# Recognizing a strand-and-helix surface on 8-oxo-dGTP diphosphatase

The surface covered here belongs to 8-oxo-dGTP diphosphatase from Paenibacillus. It consists of neighbouring β-strands and an adjacent helix, where valines and threonines lie among histidines, charged side chains and accessible backbone groups. A 67-residue minibinder meets it with its second and third helices and the loop between them.

Target sequence: MLHLRKIHVALVWITDDAGNVLLVKNVKGDRTYWDLPGGAVEEGETFEQAAVREAREETGLHVVLTGLSSLREKIFSETGSHAVIVTFFAQITHGEMSCQGDPDQDIAELRWADMDTARRLMPALFEELRLSSAGDNYAYHGTV

Starting binder: ETFTVEEVREVAREALRELNVSPEVRERIERQALEIAEDLEGAPISPRIKNILRTVFARRAERAAAQ

All structures and effects described here come from computation, not from experiment. Each candidate is made from the current lead, initially the starting binder, and compared with it. Substitutions are always in the binder, and target residues are marked as such.

## 1. V56H

V56, in the third helix, rests against target strand residue T66. With histidine here, the binder is predicted to bind more weakly. No reliable pose emerges, but a larger, polar ring may fit poorly where a compact hydrocarbon meets the strand.

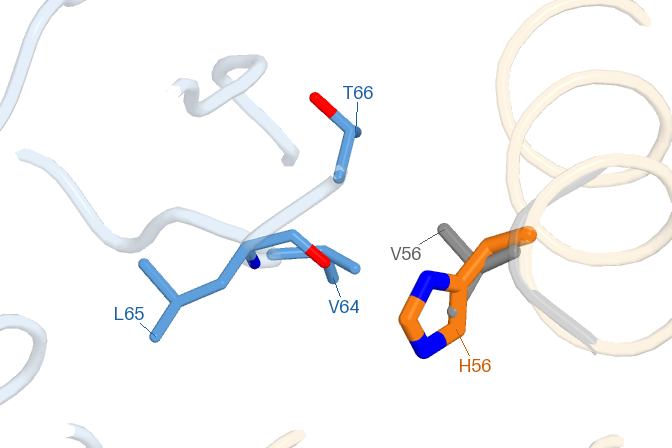
V56H laid onto the lead's pose near target V64, L65 and T66, with the old side chain gray, the new one orange and target residues blue. The close-ups each come from a single predicted structure, whose polar contacts are dashed; the discussion ignores those that don't recur across predictions.

## 2. D39A

D39, in the second helix, lies against V52 of the target helix. On truncation to alanine, the modelled interface deteriorates. The binder's placement becomes uncertain, perhaps because a methyl group offers too little reach and no polar atoms.

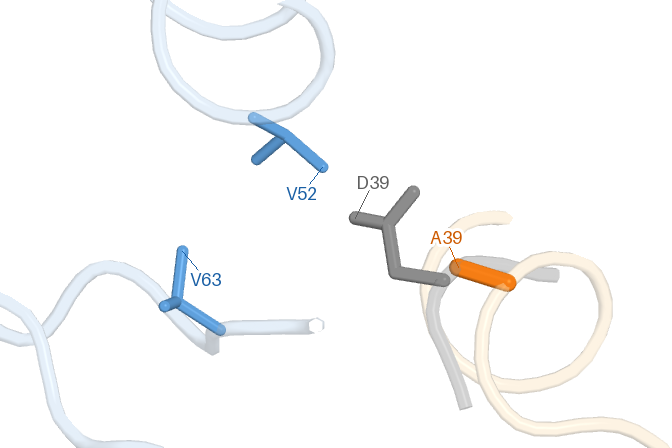
D39A superimposed on the lead's pose, with target V52 and V63.

## 3. L53I

L53, in the third helix, only grazes target V64. The isoleucine variant is predicted to bind more weakly and has no dependable pose. So light a contact explains little, though branching next to the backbone could disturb the binder's own helix packing.

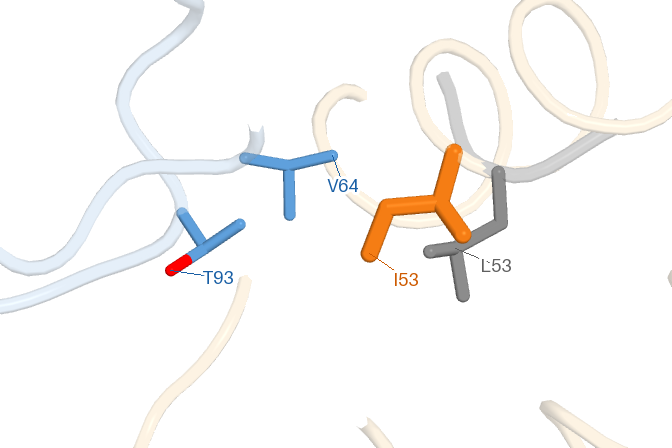
L53I placed on the lead's pose, beside target V64 and T93.

## 4. L40I and R48Q

L40, in the second helix, packs against target T93, while R48, in the third, hydrogen-bonds to the backbone of target I92. With both replaced, the modelled interface deteriorates and the pose is unresolved. Glutamine may fall short of that backbone, or isoleucine may fit awkwardly; the effects cannot be separated.

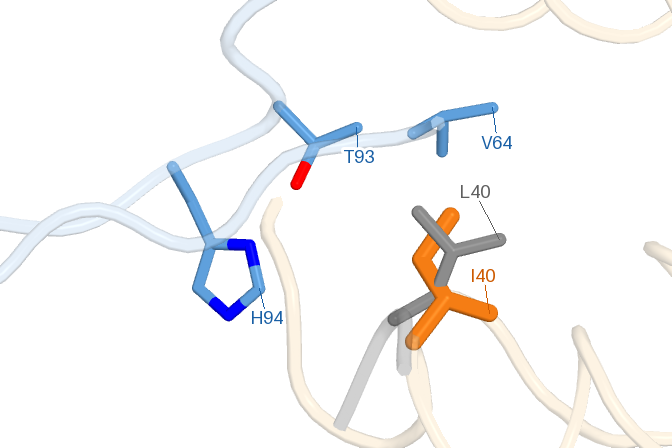
L40I overlaid on the lead's pose, with target V64, T93 and H94.

## 5. I49Y

I49, in the third helix, also leans on target T93. Tyrosine in its place is predicted to weaken binding. The model cannot position this variant with confidence, and the aromatic ring is plausibly too long for the space over the strands.

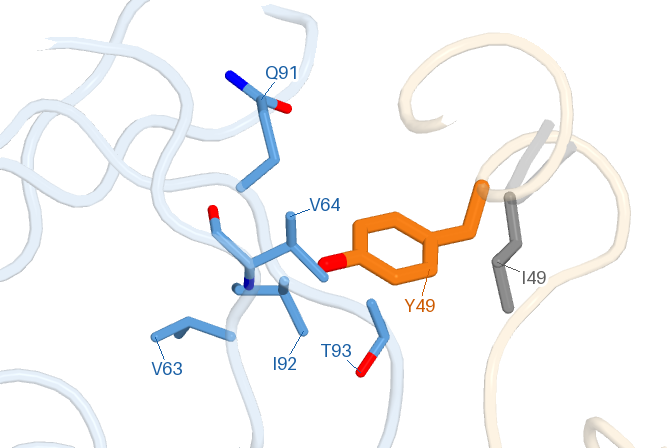
I49Y laid onto the lead's pose among target V63, V64, Q91, I92 and T93.

## 6. S46T

S46 sits in the connecting loop and makes no lasting contact with the target. The threonine variant is predicted to bind more tightly and becomes the current lead. T46 also stays clear of the target, so contacts do not explain the gain; an effect on loop shape is possible.

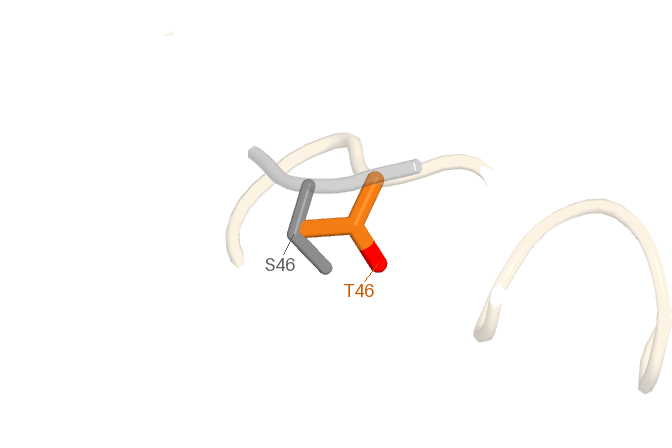
S46T, with no target residue close enough to be drawn.

## 7. A43L

A43, in the same loop, nestles against target H94. With leucine, the modelled interface deteriorates sharply. No trustworthy pose remains, suggesting that the loop passes too close to the target to accommodate a large side chain.

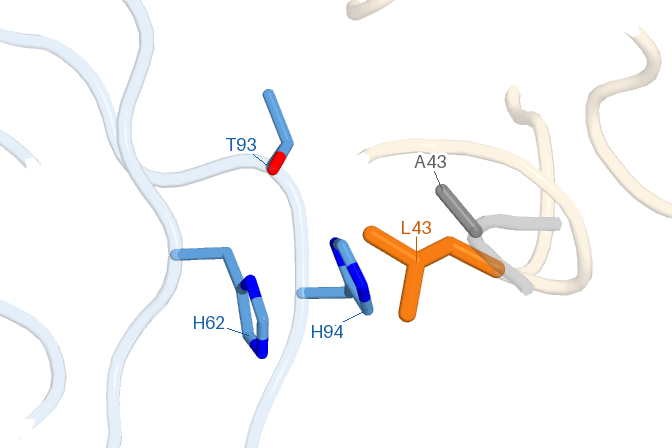
A43L superimposed on the lead's pose, near target H62, T93 and H94.

## 8. R59L

R59, in the third helix, donates a hydrogen bond to the backbone of target T66. The leucine variant is predicted to bind more weakly. L59 merely brushes T66 and has no side-chain donor, so the missing bond is the likely cause.

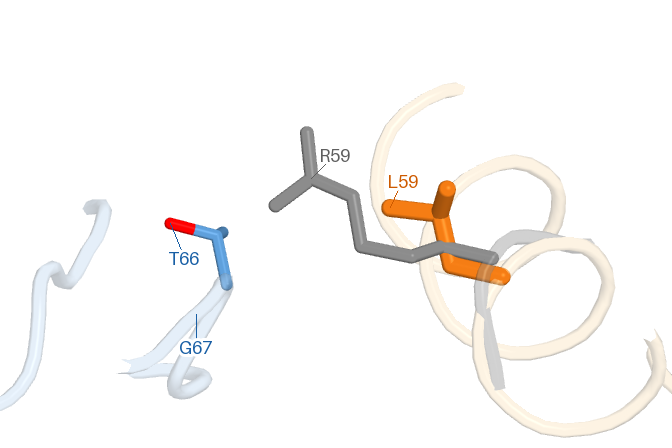
R59L beside target T66 and G67.

## 9. L40V

This substitution shortens the second-helix leucine that packs against target T93. The modelled interface improves, and V40 joins T46 in the current lead. The valine only skims target V64 and H94, but binder A43 now rests on target T93. A smaller residue may let the loop settle closer to the strand.

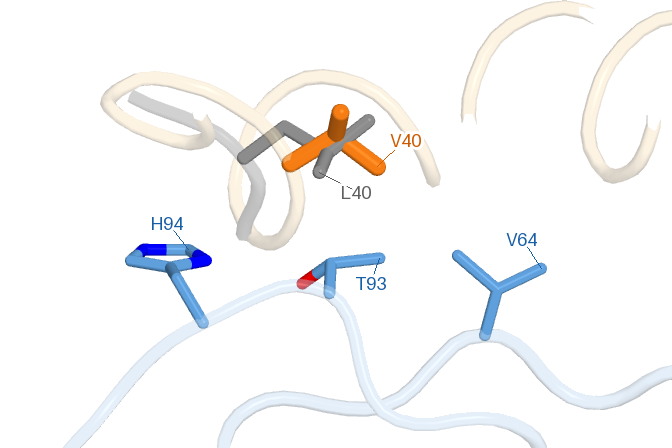
L40V with target V64, T93 and H94.

## 10. I52R

Binder I52, in the third helix, lies across target V64 and Q91. Arginine here is predicted to bind much more weakly. Its pose is uncertain, but a long, charged side chain probably suits this partly hydrophobic patch poorly.

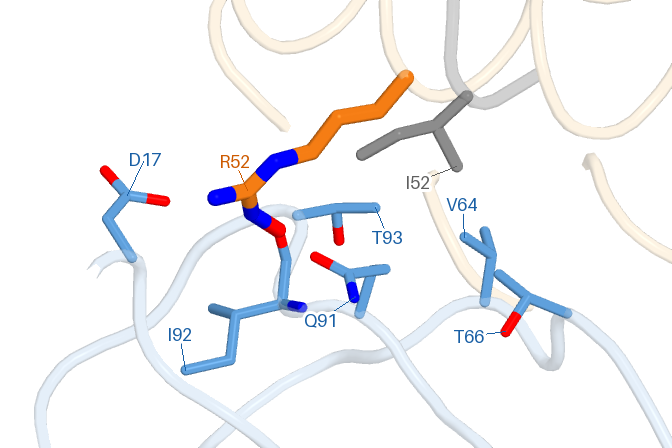
I52R amid target D17, V64, T66, Q91, I92 and T93.

## 11. E35Y

E35, in the second helix, lightly touches Q49 of the target helix. With tyrosine, predicted binding is essentially unchanged, and the lead keeps its glutamate. Y35 finds no steady partner, and although binder V56 gains packing against target V64, no net benefit follows.

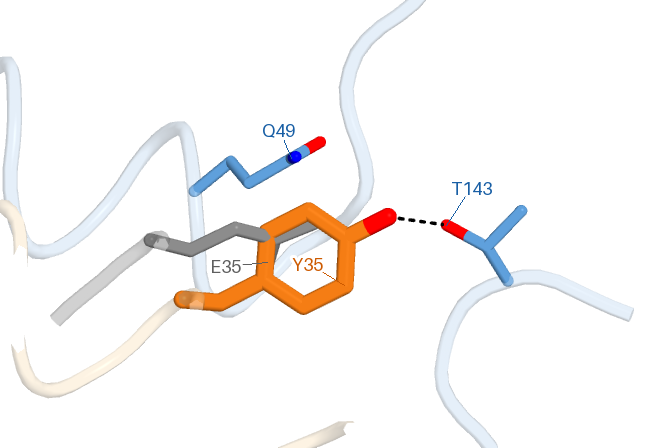
E35Y near target Q49 and T143.

## 12. R60Q

R60, in the third helix, forms a salt bridge with E48 of the target helix. When glutamine replaces it, the modelled interface deteriorates severely. Shorter and neutral, Q60 holds no steady contact, which points to the charge pair as an important anchor.

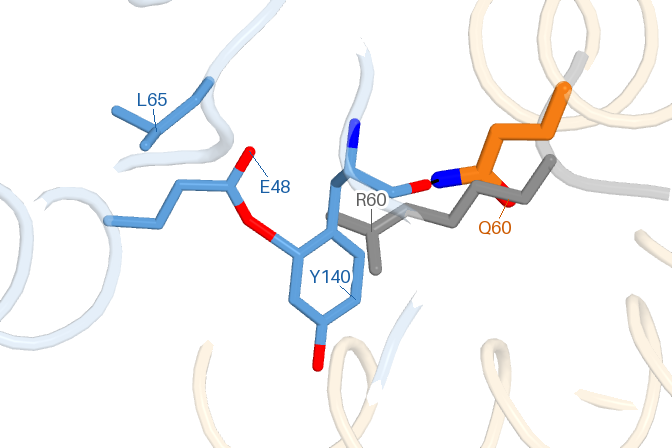
R60Q with target E48, L65 and Y140.

## 13. G42L and R60K

Loop residue G42 makes glancing contact with target H94, and R60 pairs with target E48. The double variant is predicted to bind far more weakly and cannot be placed reliably. Lysine keeps the charge but lacks arginine's geometry, while leucine restricts a backbone that glycine leaves flexible. Either change, or both, could be responsible.

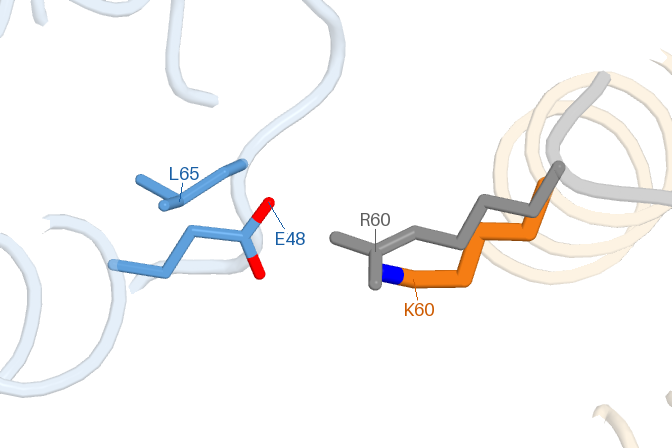
R60K beside target E48 and L65.

## 14. V40F

V40 sits in light contact with target V64 and H94. Phenylalanine makes the modelled interface deteriorate greatly, leaving no convincing pose. Together with the gain from L40V, this suggests that space at position 40 is limited.

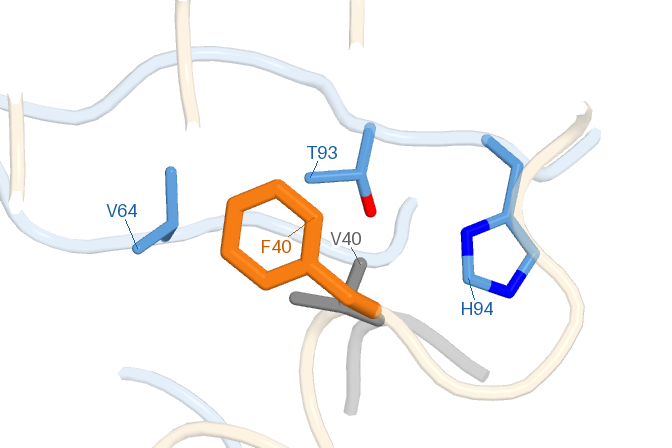
V40F near target V64, T93 and H94.

## 15. D39M and R60N

D39 packs against target V52, and R60 supplies the salt bridge to target E48. Replacing both is predicted to weaken binding greatly, and the pose is ill defined. Losing the charge at position 60 could suffice, as R60Q indicates, so methionine's own effect is unknown.

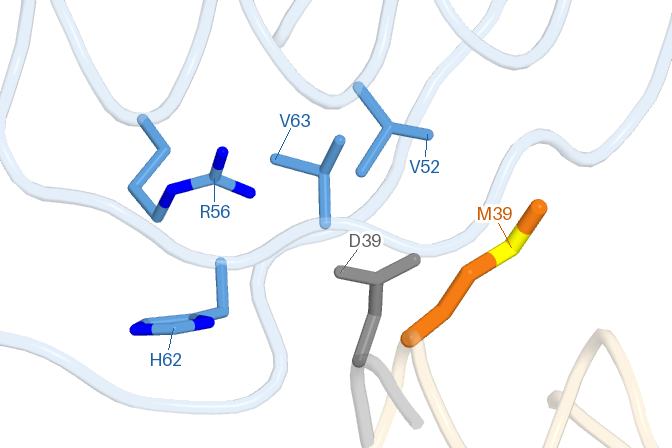
D39M with target V52, R56, H62 and V63.

## 16. D39N

Here the aspartate against target V52 becomes an amide of nearly the same size. The candidate is predicted to bind more tightly and takes over as the current lead.

N39 still packs against target V52. It now hydrogen-bonds to target H62, including through its own backbone, and to the backbone of target V63, while binder V56 gains packing on target V64. Unlike aspartate or alanine, asparagine can donate side-chain hydrogen bonds, which probably suits the edge of this strand.

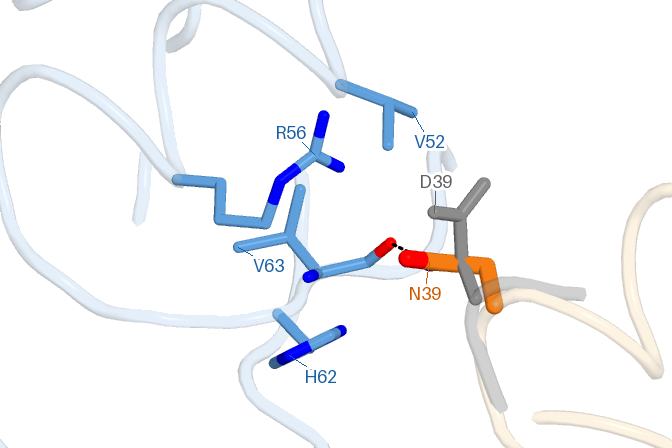
D39N among target V52, R56, H62 and V63.

## 17. E41K and I52L

Loop residue E41 hydrogen-bonds through its backbone to target H94, and binder I52 covers target V64 and Q91. With both substitutions the modelled interface improves, and both pass into the current lead.

K41 keeps the backbone bond, while L52 packs against target Q91 but no longer V64. Elsewhere, binder V40 comes to rest on target T93, and binder R48 loses a salt bridge that it makes with target D17 in the preceding lead. The charge reversal or the repacking may help, but neither is tested alone.

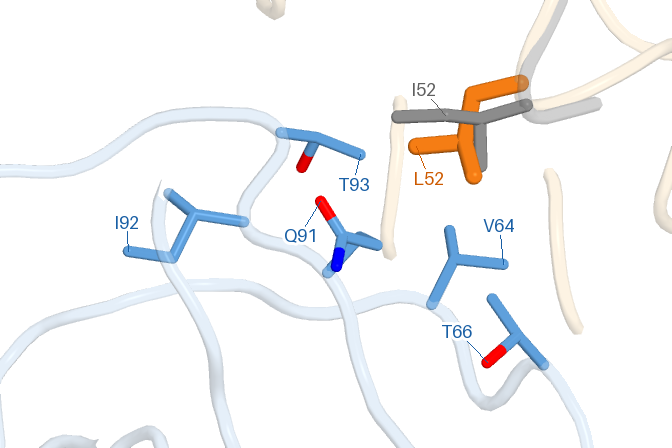
I52L with target V64, T66, Q91, I92 and T93.

## 18. L52F

Binder L52 lies against target Q91. The phenylalanine variant is predicted to bind much more weakly and is not retained. No credible pose is found; as with arginine, the side chain is probably too large for a site that accepts isoleucine and leucine.

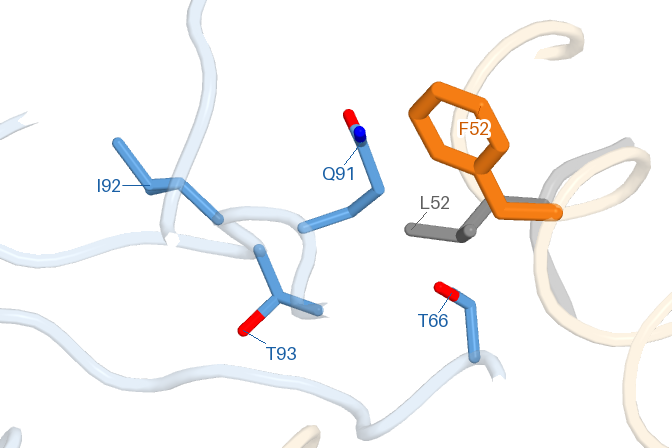
L52F near target T66, Q91, I92 and T93.

## The resulting design

The best design is candidate 17, which carries D39N, L40V, E41K, S46T and I52L. It is predicted to bind far more tightly than the starting binder, and its interface is modelled with confidence.

Final binder: ETFTVEEVREVAREALRELNVSPEVRERIERQALEIAENVKGAPITPRIKNLLRTVFARRAERAAAQ

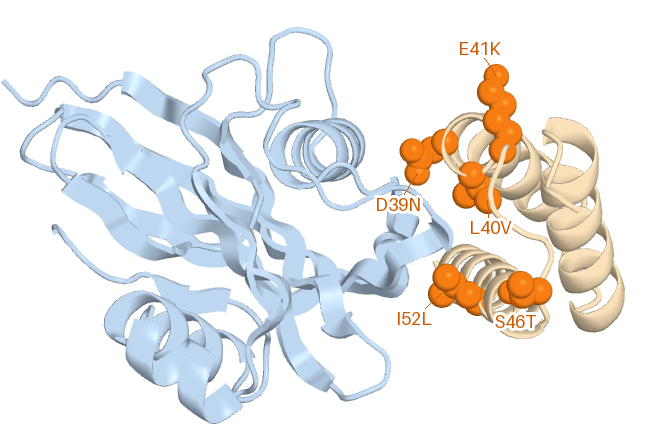
The whole final complex, with the target pale blue, the binder pale orange and side chains that differ from the start as orange spheres.

## What this target wants from a binder

Over the target's strands, the predictions favor compact aliphatic side chains. Binder V40, A43 and I49 gather around target T93, with A43 also touching H94. Binder L52 meets target Q91, and V56 covers target V64 and T66. Aromatic rings at 40, 49, 52 or 56, arginine at 52 and leucine at 43 are all disfavored.

Around this packing, the predictions favor well-placed polar groups. Asparagine at binder position 39 engages target H62 and the V63 backbone, and arginine at 60 pairs with target E48. Binder R48 and R59 reach the backbones of target I92 and T66, respectively. Trading away R59 or R60 is predicted to weaken binding, R60 especially, whereas R48 is changed only in combination.

In the loop, the backbone of binder residue 41 bonds to target H94 with either glutamate or lysine present. Threonine at 46 and leucine at 53 are preferred for reasons the contacts leave open. Binder E35 packs against and hydrogen-bonds to target Q49 in the final model, though its position tolerates tyrosine in an earlier lead. Overall, the predictions favor a close fit with precise hydrogen bonding over added bulk.